# Binding a helix and loop surface on arginine–tRNA ligase

How can a small helical protein hold on to a surface that mixes oily side chains, backbone polar groups and charges? Covering nonpolar atoms releases water, but covering polar ones has a cost unless they find new partners. This is the problem posed by our target, arginine–tRNA ligase from Cupriavidus, of which the sequence may represent one domain. The structures and binding effects here are a prediction model's presumably reasonable guesses, not measurements.

Target: MASYCSRFARDFLDANLYFCSAKFTVARGGKVKAIDEAFREAESWYATAIANFAERHQIEFPLAYMEIHVKVTHQFAGRLLRLVRLYDRLFASTMFCNAAGSVSGSEREDTLRRAAKLISQIHLLCIPGNDKFAPDGSRLSTQASSAYKD

Starting minibinder, 91 residues: DLQEIIMLVKLLPDLVKEGMIDNLESVVNRIEEIVEESKDKEEYGEALQEMVKKMREAVKKLKKNDDPDADEVMKVFNDLVKKVRKLLKKQ

Predicted starting complex, target first:
């Protein structure tokens, strides 16, 4: 079970979750290290950003989230879902800070742009050029040619 | 209260932009609750009640239309933010 509230989170999960999940299951060697490093960078940045804004908003509103059923086929897929949830926490927290006047619209936009970029970078690392996967993570094409580059 | 209403009204454009209609309605419900609790300040009461009415009309339009003109609805909410700010300055 996953959830989202922002348009970015919805669009990313709809378009990329199963594609990335399939690539996670076949990744090896240097590609696994690159993906893990990107996760560590993103997780560290999100932890700092969330802590920064959590102390700055004076109002909170209990936002409802849309729940969706997803199949988690790899531990990296679980980490990706967690990052998307953290994006929505940051989306909500910066919105509250902006409404309270403690964060400018420009600072909010810059923060969310960087947050989205960190998640999108993980998706970019999954792009080999030749592999395609169904939304449920099942393989649609042969992957023999990309094994060395992974 | 009037400051809490302003903060909540500032959330509305972002919720429209993101298509978060259920959350939009929930925020409007909270605003209406505060307006009702603030009836002791009658000099603002009619303006605030009319504001809530316009907010609910905008929410109803968004709920009835799968592809609403978000720009027109955003304009309504942005205008309401300006009106609430004017009420605060009269305080």
């Amino acid at each position: 079970m996953a959830s989202y509230c922002s348009r970015f989170a919805r669009d990313f999960l709809d378009a990329n979750l199963y594609f990335c999940s399939a690539k996670f299951t076949v990744a090896r060697g240097g590609k696994v290290k690159a993906i893990d490093e990107a996760f560590r960078e993103a997780e560290s940045w999100y932890a700092t950003a969330i802590a920064n804004f959590a102390e700055r908003h004076q109002i909170e509103f209990p936002l409802a989230y849309m729940e969706i059923h997803v199949k988690v086929t790899h531990q990296f897929a679980g980490r990706l879902l967690r990052l998307v949830r953290l994006y929505d926490r940051l989306f909500a927290s910066t919105m509250f800070c902006n409404a309270a006047g403690s964060v400018s619209g420009s600072e909010r936009e810059d923060t969310l742009r960087r947050a989205a970029k960190l998640i999108s970078q993980i998706h970019l690392l999954c792009i080999p050029g030749n592999d395609k996967f169904a939304p449920d993570g099942s393989r649609l094409s042969t992957q023999a040619s990309s094994a060395y580059k992974d | 209260d009037l400051q809490e209403i302003i903060m909540l009204v500032k959330l509305l454009p972002d919720l429209v932009k993101e298509g978060m209609i259920d959350n939009l309605e929930s925020v409007v419900n909270r605003i209406e609750e505060i307006v009702e609790e603030s009836k002791d300040k009658e000099e603002y009461g009619e303006a605030l009640q009319e504001m809530v009415k316009k907010m609910r009309e905008a929410v109803k339009k968004l709920k009835k239309n799968d592809d609403p003109d978000a720009d027109e609805v955003m304009k309504v909410f942005n205008d309401l933010v300006k009106k609430v700010r004017k009420l605060l300055k009269k305080q």

The binder's helix 1 lies against target residues including M95 and A99, while helix 2 meets the target loop around F61. Each mutant makes one change to the best design so far and is compared with it.

## The middle of helix 1

Binder K10 rests against target A99, and the first mutant is K10N. It ranks higher and becomes the best design so far. Asparagine keeps the contact and adds a hydrogen bond to the A99 backbone, probably because its short amide sits at a suitable distance.

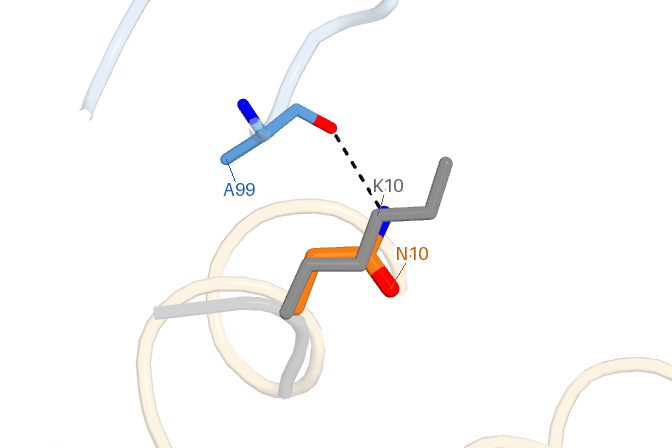
K10N beside target A99, with the old side chain gray, the new one orange and target residues blue. Here and below, any dashes link polar atoms that lie close in one sampled model; only those that persist from model to model count as bonds in the text.

D14I replaces a binder aspartate that touches target M95 and forms a salt bridge with target R108. The predicted effect is positive, and the change is kept. Isoleucine lies against target M95, N98 and A99, while binder E18 takes over the bridge to R108 and loses a hydrogen bond to the backbone of target R7. This largely nonpolar patch seems to suit a hydrocarbon better than a carboxylate.

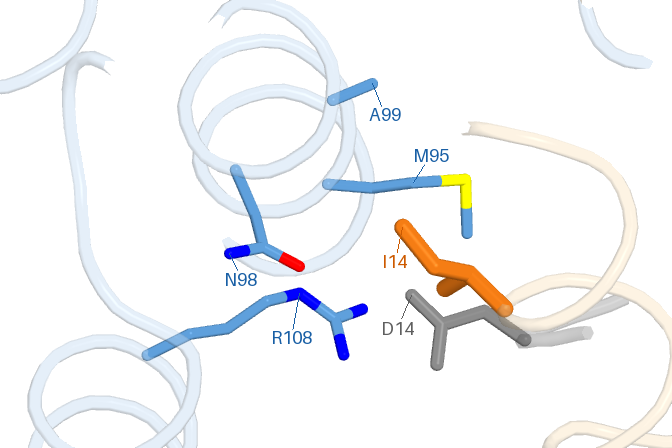
D14I with target M95, N98, A99 and R108.

I14V shortens that same side chain, which spans target M95, N98 and A99, by one carbon. This mutant is expected to be a weaker binder, so I14 stays. Valine reaches only M95, suggesting that the position needs length as well as nonpolar character.

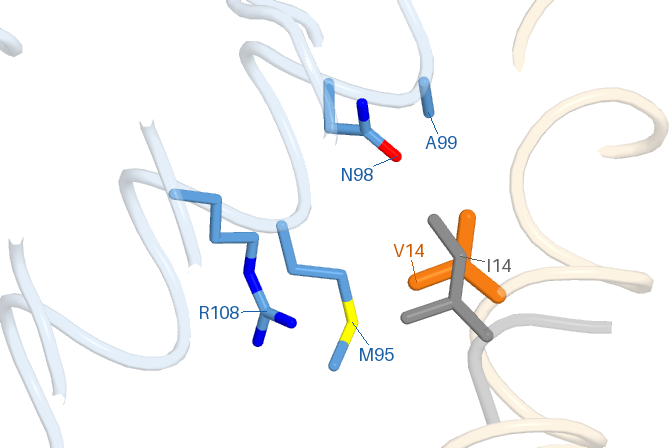
I14V with target M95, N98, A99 and R108.

## Along the two helices

Near the start of helix 1, Q3I replaces a glutamine that only grazes target I59. The ranking holds about steady, and Q3 is retained. Isoleucine makes equally marginal contact, apparently too distant for its hydrophobicity to matter.

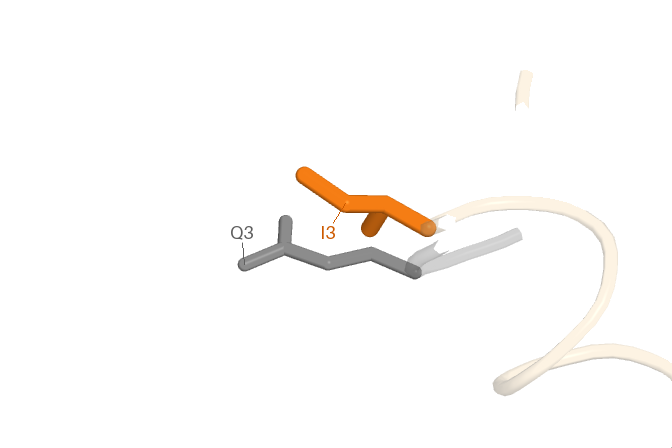
Q3I, with no target residue near enough to draw.

On helix 2, binder V27 leans on target F61 and is changed to tyrosine. V27Y ranks about the same and is not adopted. Tyrosine keeps the F61 contact and hydrogen-bonds to the backbone of target P62. Binder E4, M7 and L11 now reach F61, but S26 leaves it, I14 leaves target N98, and E18 loses its bridge to target R108. The gains and losses may cancel.

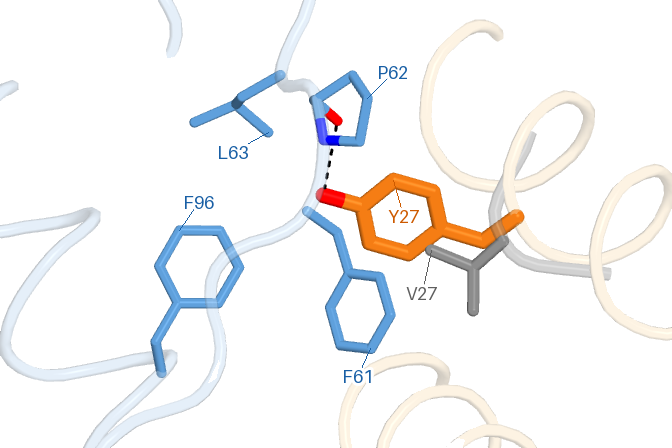
V27Y with target F61, P62, L63 and F96.

L11K puts lysine where a helix 1 leucine meets target M95 and A99. The change is predicted to impair binding severely and is dropped. The model cannot place this mutant reliably, so its contacts are unknown. A plausible cause is the cost of burying a charge against nonpolar side chains.

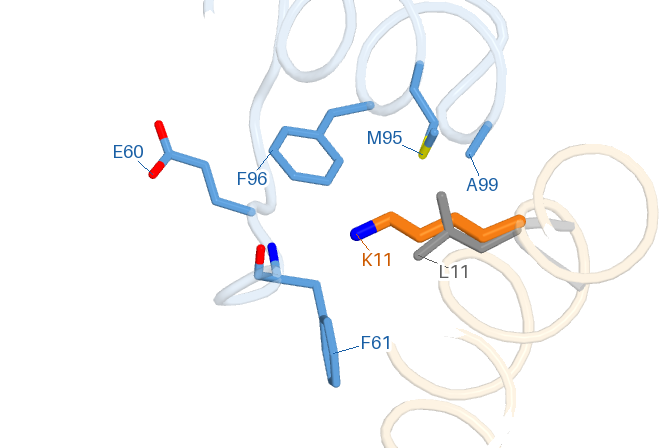
L11K laid onto the earlier design's pose, with target E60, F61, M95, F96 and A99.

Binder N23, on helix 2, touches target L63 and hydrogen-bonds to the backbone of target A64. Its replacement, N23M, ranks far lower, and N23 stays. Here too the binding geometry becomes uncertain. Methionine cannot reproduce the amide's hydrogen bond, and its longer chain may fit poorly against the loop.

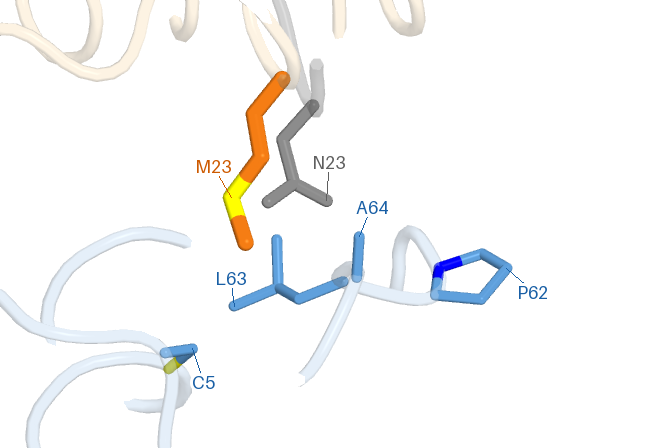
N23M with target C5, P62, L63 and A64.

V27N swaps the valine against target F61 for a small polar residue. The predicted effect is strongly negative, so valine remains. Asparagine scarcely reaches F61, and binder S26 and R30 lose the ring, although M7 and L11 gain it. Binder E18 also loses a backbone hydrogen bond to target R7. Since valine and tyrosine both serve, position 27 probably needs a nonpolar surface to set against F61.

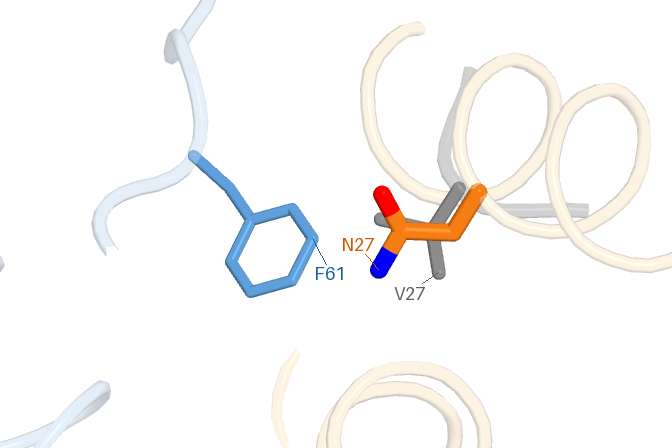
V27N with target F61.

Binder K17, on helix 1, forms a salt bridge with target E109. With K17Y, predicted binding is essentially unchanged, and the lysine is kept. Tyrosine finds no lasting partner on the target, so the bridge seems to contribute little, as is common for ion pairs exposed to water.

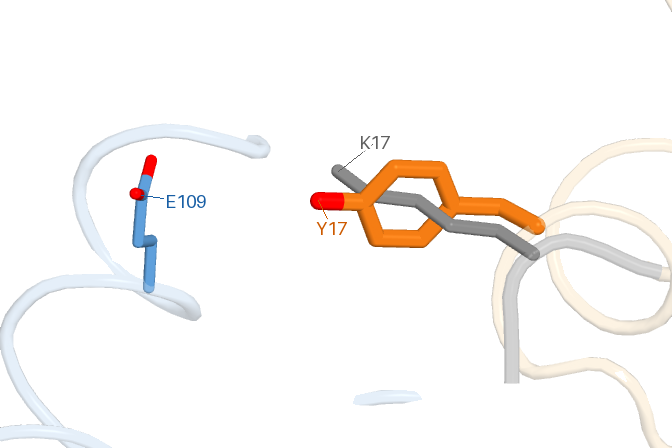
K17Y with target E109.

E4S shortens a helix 1 glutamate that just brushes target I59. The mutant ranks about level and is set aside. Serine is similarly peripheral, suggesting that neither size nor charge matters much here.

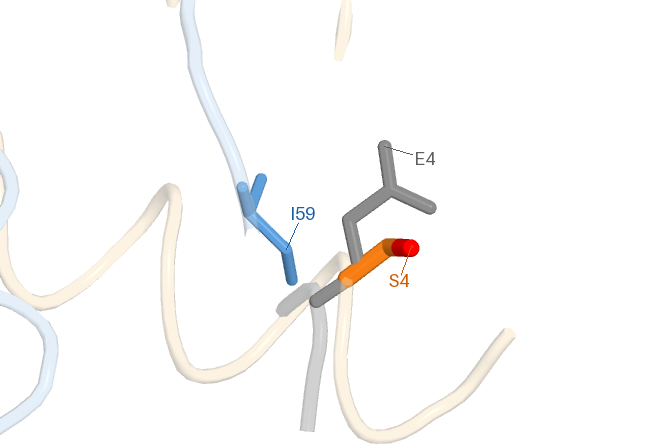
E4S with target I59.

## Around target F61, and a binder loop

Binder M7, on helix 1, contacts target I59 and F96. M7W is predicted to improve binding and becomes the best design so far. Tryptophan keeps both neighbors, extends to target E60, F61, A99 and A100, and hydrogen-bonds to the F96 backbone. Its broad ring likely fills the space between the target's loop and helix more fully than methionine does.

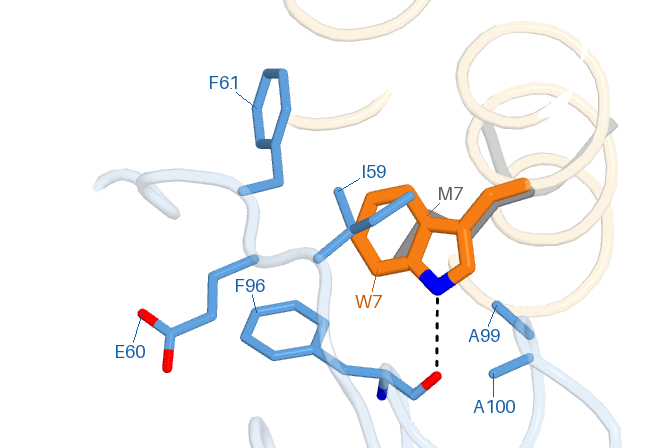
M7W with target I59, E60, F61, F96, A99 and A100.

Next door, binder L8 now lies against target F61 and is changed to arginine. L8R is expected to be a much weaker binder and is discarded. Arginine makes no persistent target contact. Losing nonpolar cover for F61 may be responsible, though the charge could also disturb the binder's own packing.

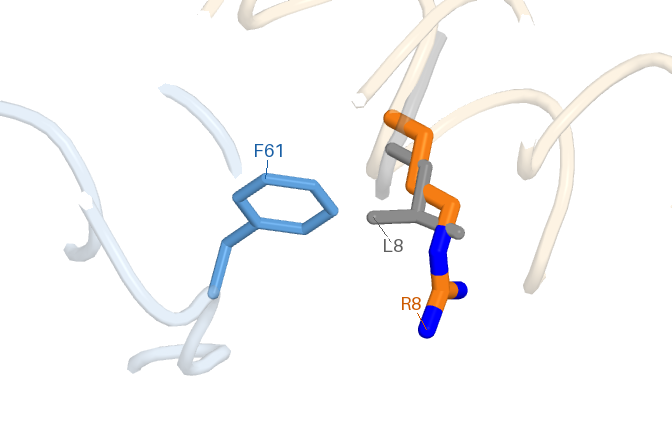
L8R with target F61.

R30L replaces a helix 2 arginine that also touches target F61. The predicted effect is neutral, and R30 stays. Leucine maintains the contact while binder L8 loses its own, so the more hydrophobic residue appears to bring no net gain.

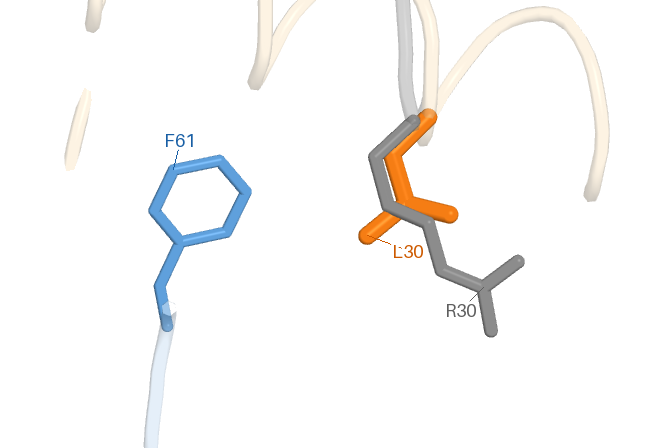
R30L with target F61.

R30E reverses the charge of the same arginine beside target F61. This mutant ranks about the same and is not carried forward. Glutamate touches the ring too. Positive, neutral and negative residues all serve, perhaps because the position needs only a few side-chain carbons alongside F61.

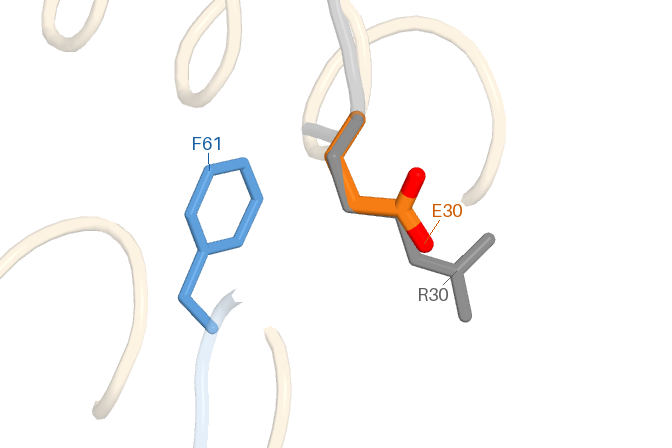
R30E with target F61.

N65G changes a binder loop residue that has no regular contact with the target. The ranking hardly moves, and N65 is retained. Glycine also stays out of the interface, and any added flexibility seems unimportant.

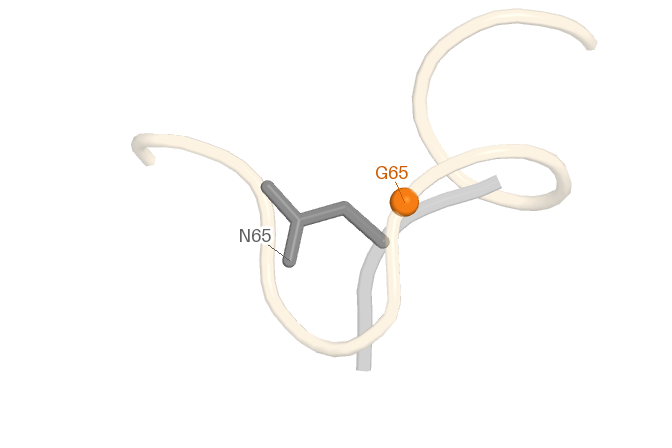
N65G, with no target residue close enough to show.

W7F puts a smaller ring in place of the binder tryptophan that touches target I59, E60, F61, F96, A99 and A100 and hydrogen-bonds to the F96 backbone. The mutant is expected to bind about as well, and W7 stays. Phenylalanine loses the hydrogen bond and F61 but keeps the other neighbors, while binder L11 picks up F61. Aromatic bulk therefore seems more important than the hydrogen bond.

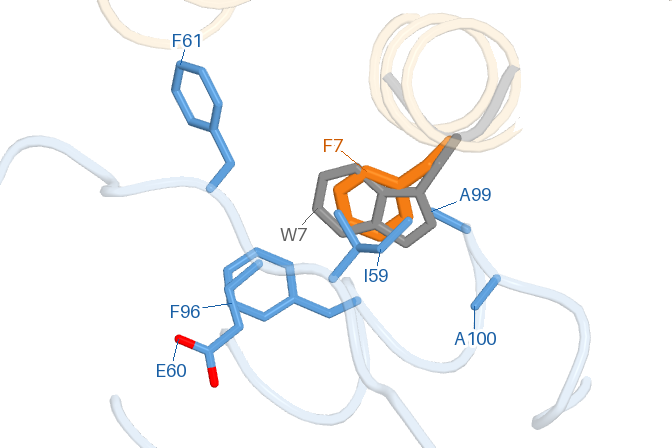
W7F with target I59, E60, F61, F96, A99 and A100.

## The interface as a whole

The best design overall carries M7W, K10N and D14I. It ranks far higher than the start, and its interface is predicted with confidence.

Final design: DLQEIIWLVNLLPILVKEGMIDNLESVVNRIEEIVEESKDKEEYGEALQEMVKKMREAVKKLKKNDDPDADEVMKVFNDLVKKVRKLLKKQ

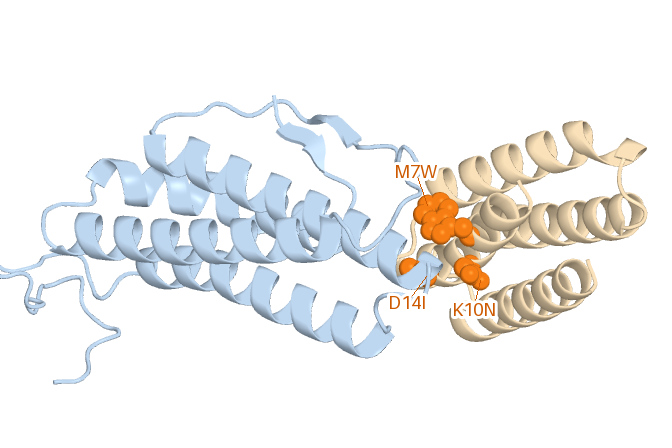
The final complex, with the target pale blue, the binder pale orange and the side chains that differ from the start as orange spheres.

On this target, the predictions favor a nonpolar face along binder helix 1: an aromatic ring at position 7 between target I59 and F96, leucine at 11 against target M95 and A99, and the reach of isoleucine at 14. They also favor covering target F61 with leucine at binder position 8 and valine or tyrosine at 27. Asparagines at binder positions 10 and 23 complete the pattern by hydrogen-bonding to the target backbone at A99 and A64.

Binder positions 3, 4, 17, 30 and 65 tolerate the changes tried. The predictions argue against a positive charge at 8 or 11, a small polar residue at 27, aspartate or valine at 14, and trading the amide at 23 for methionine.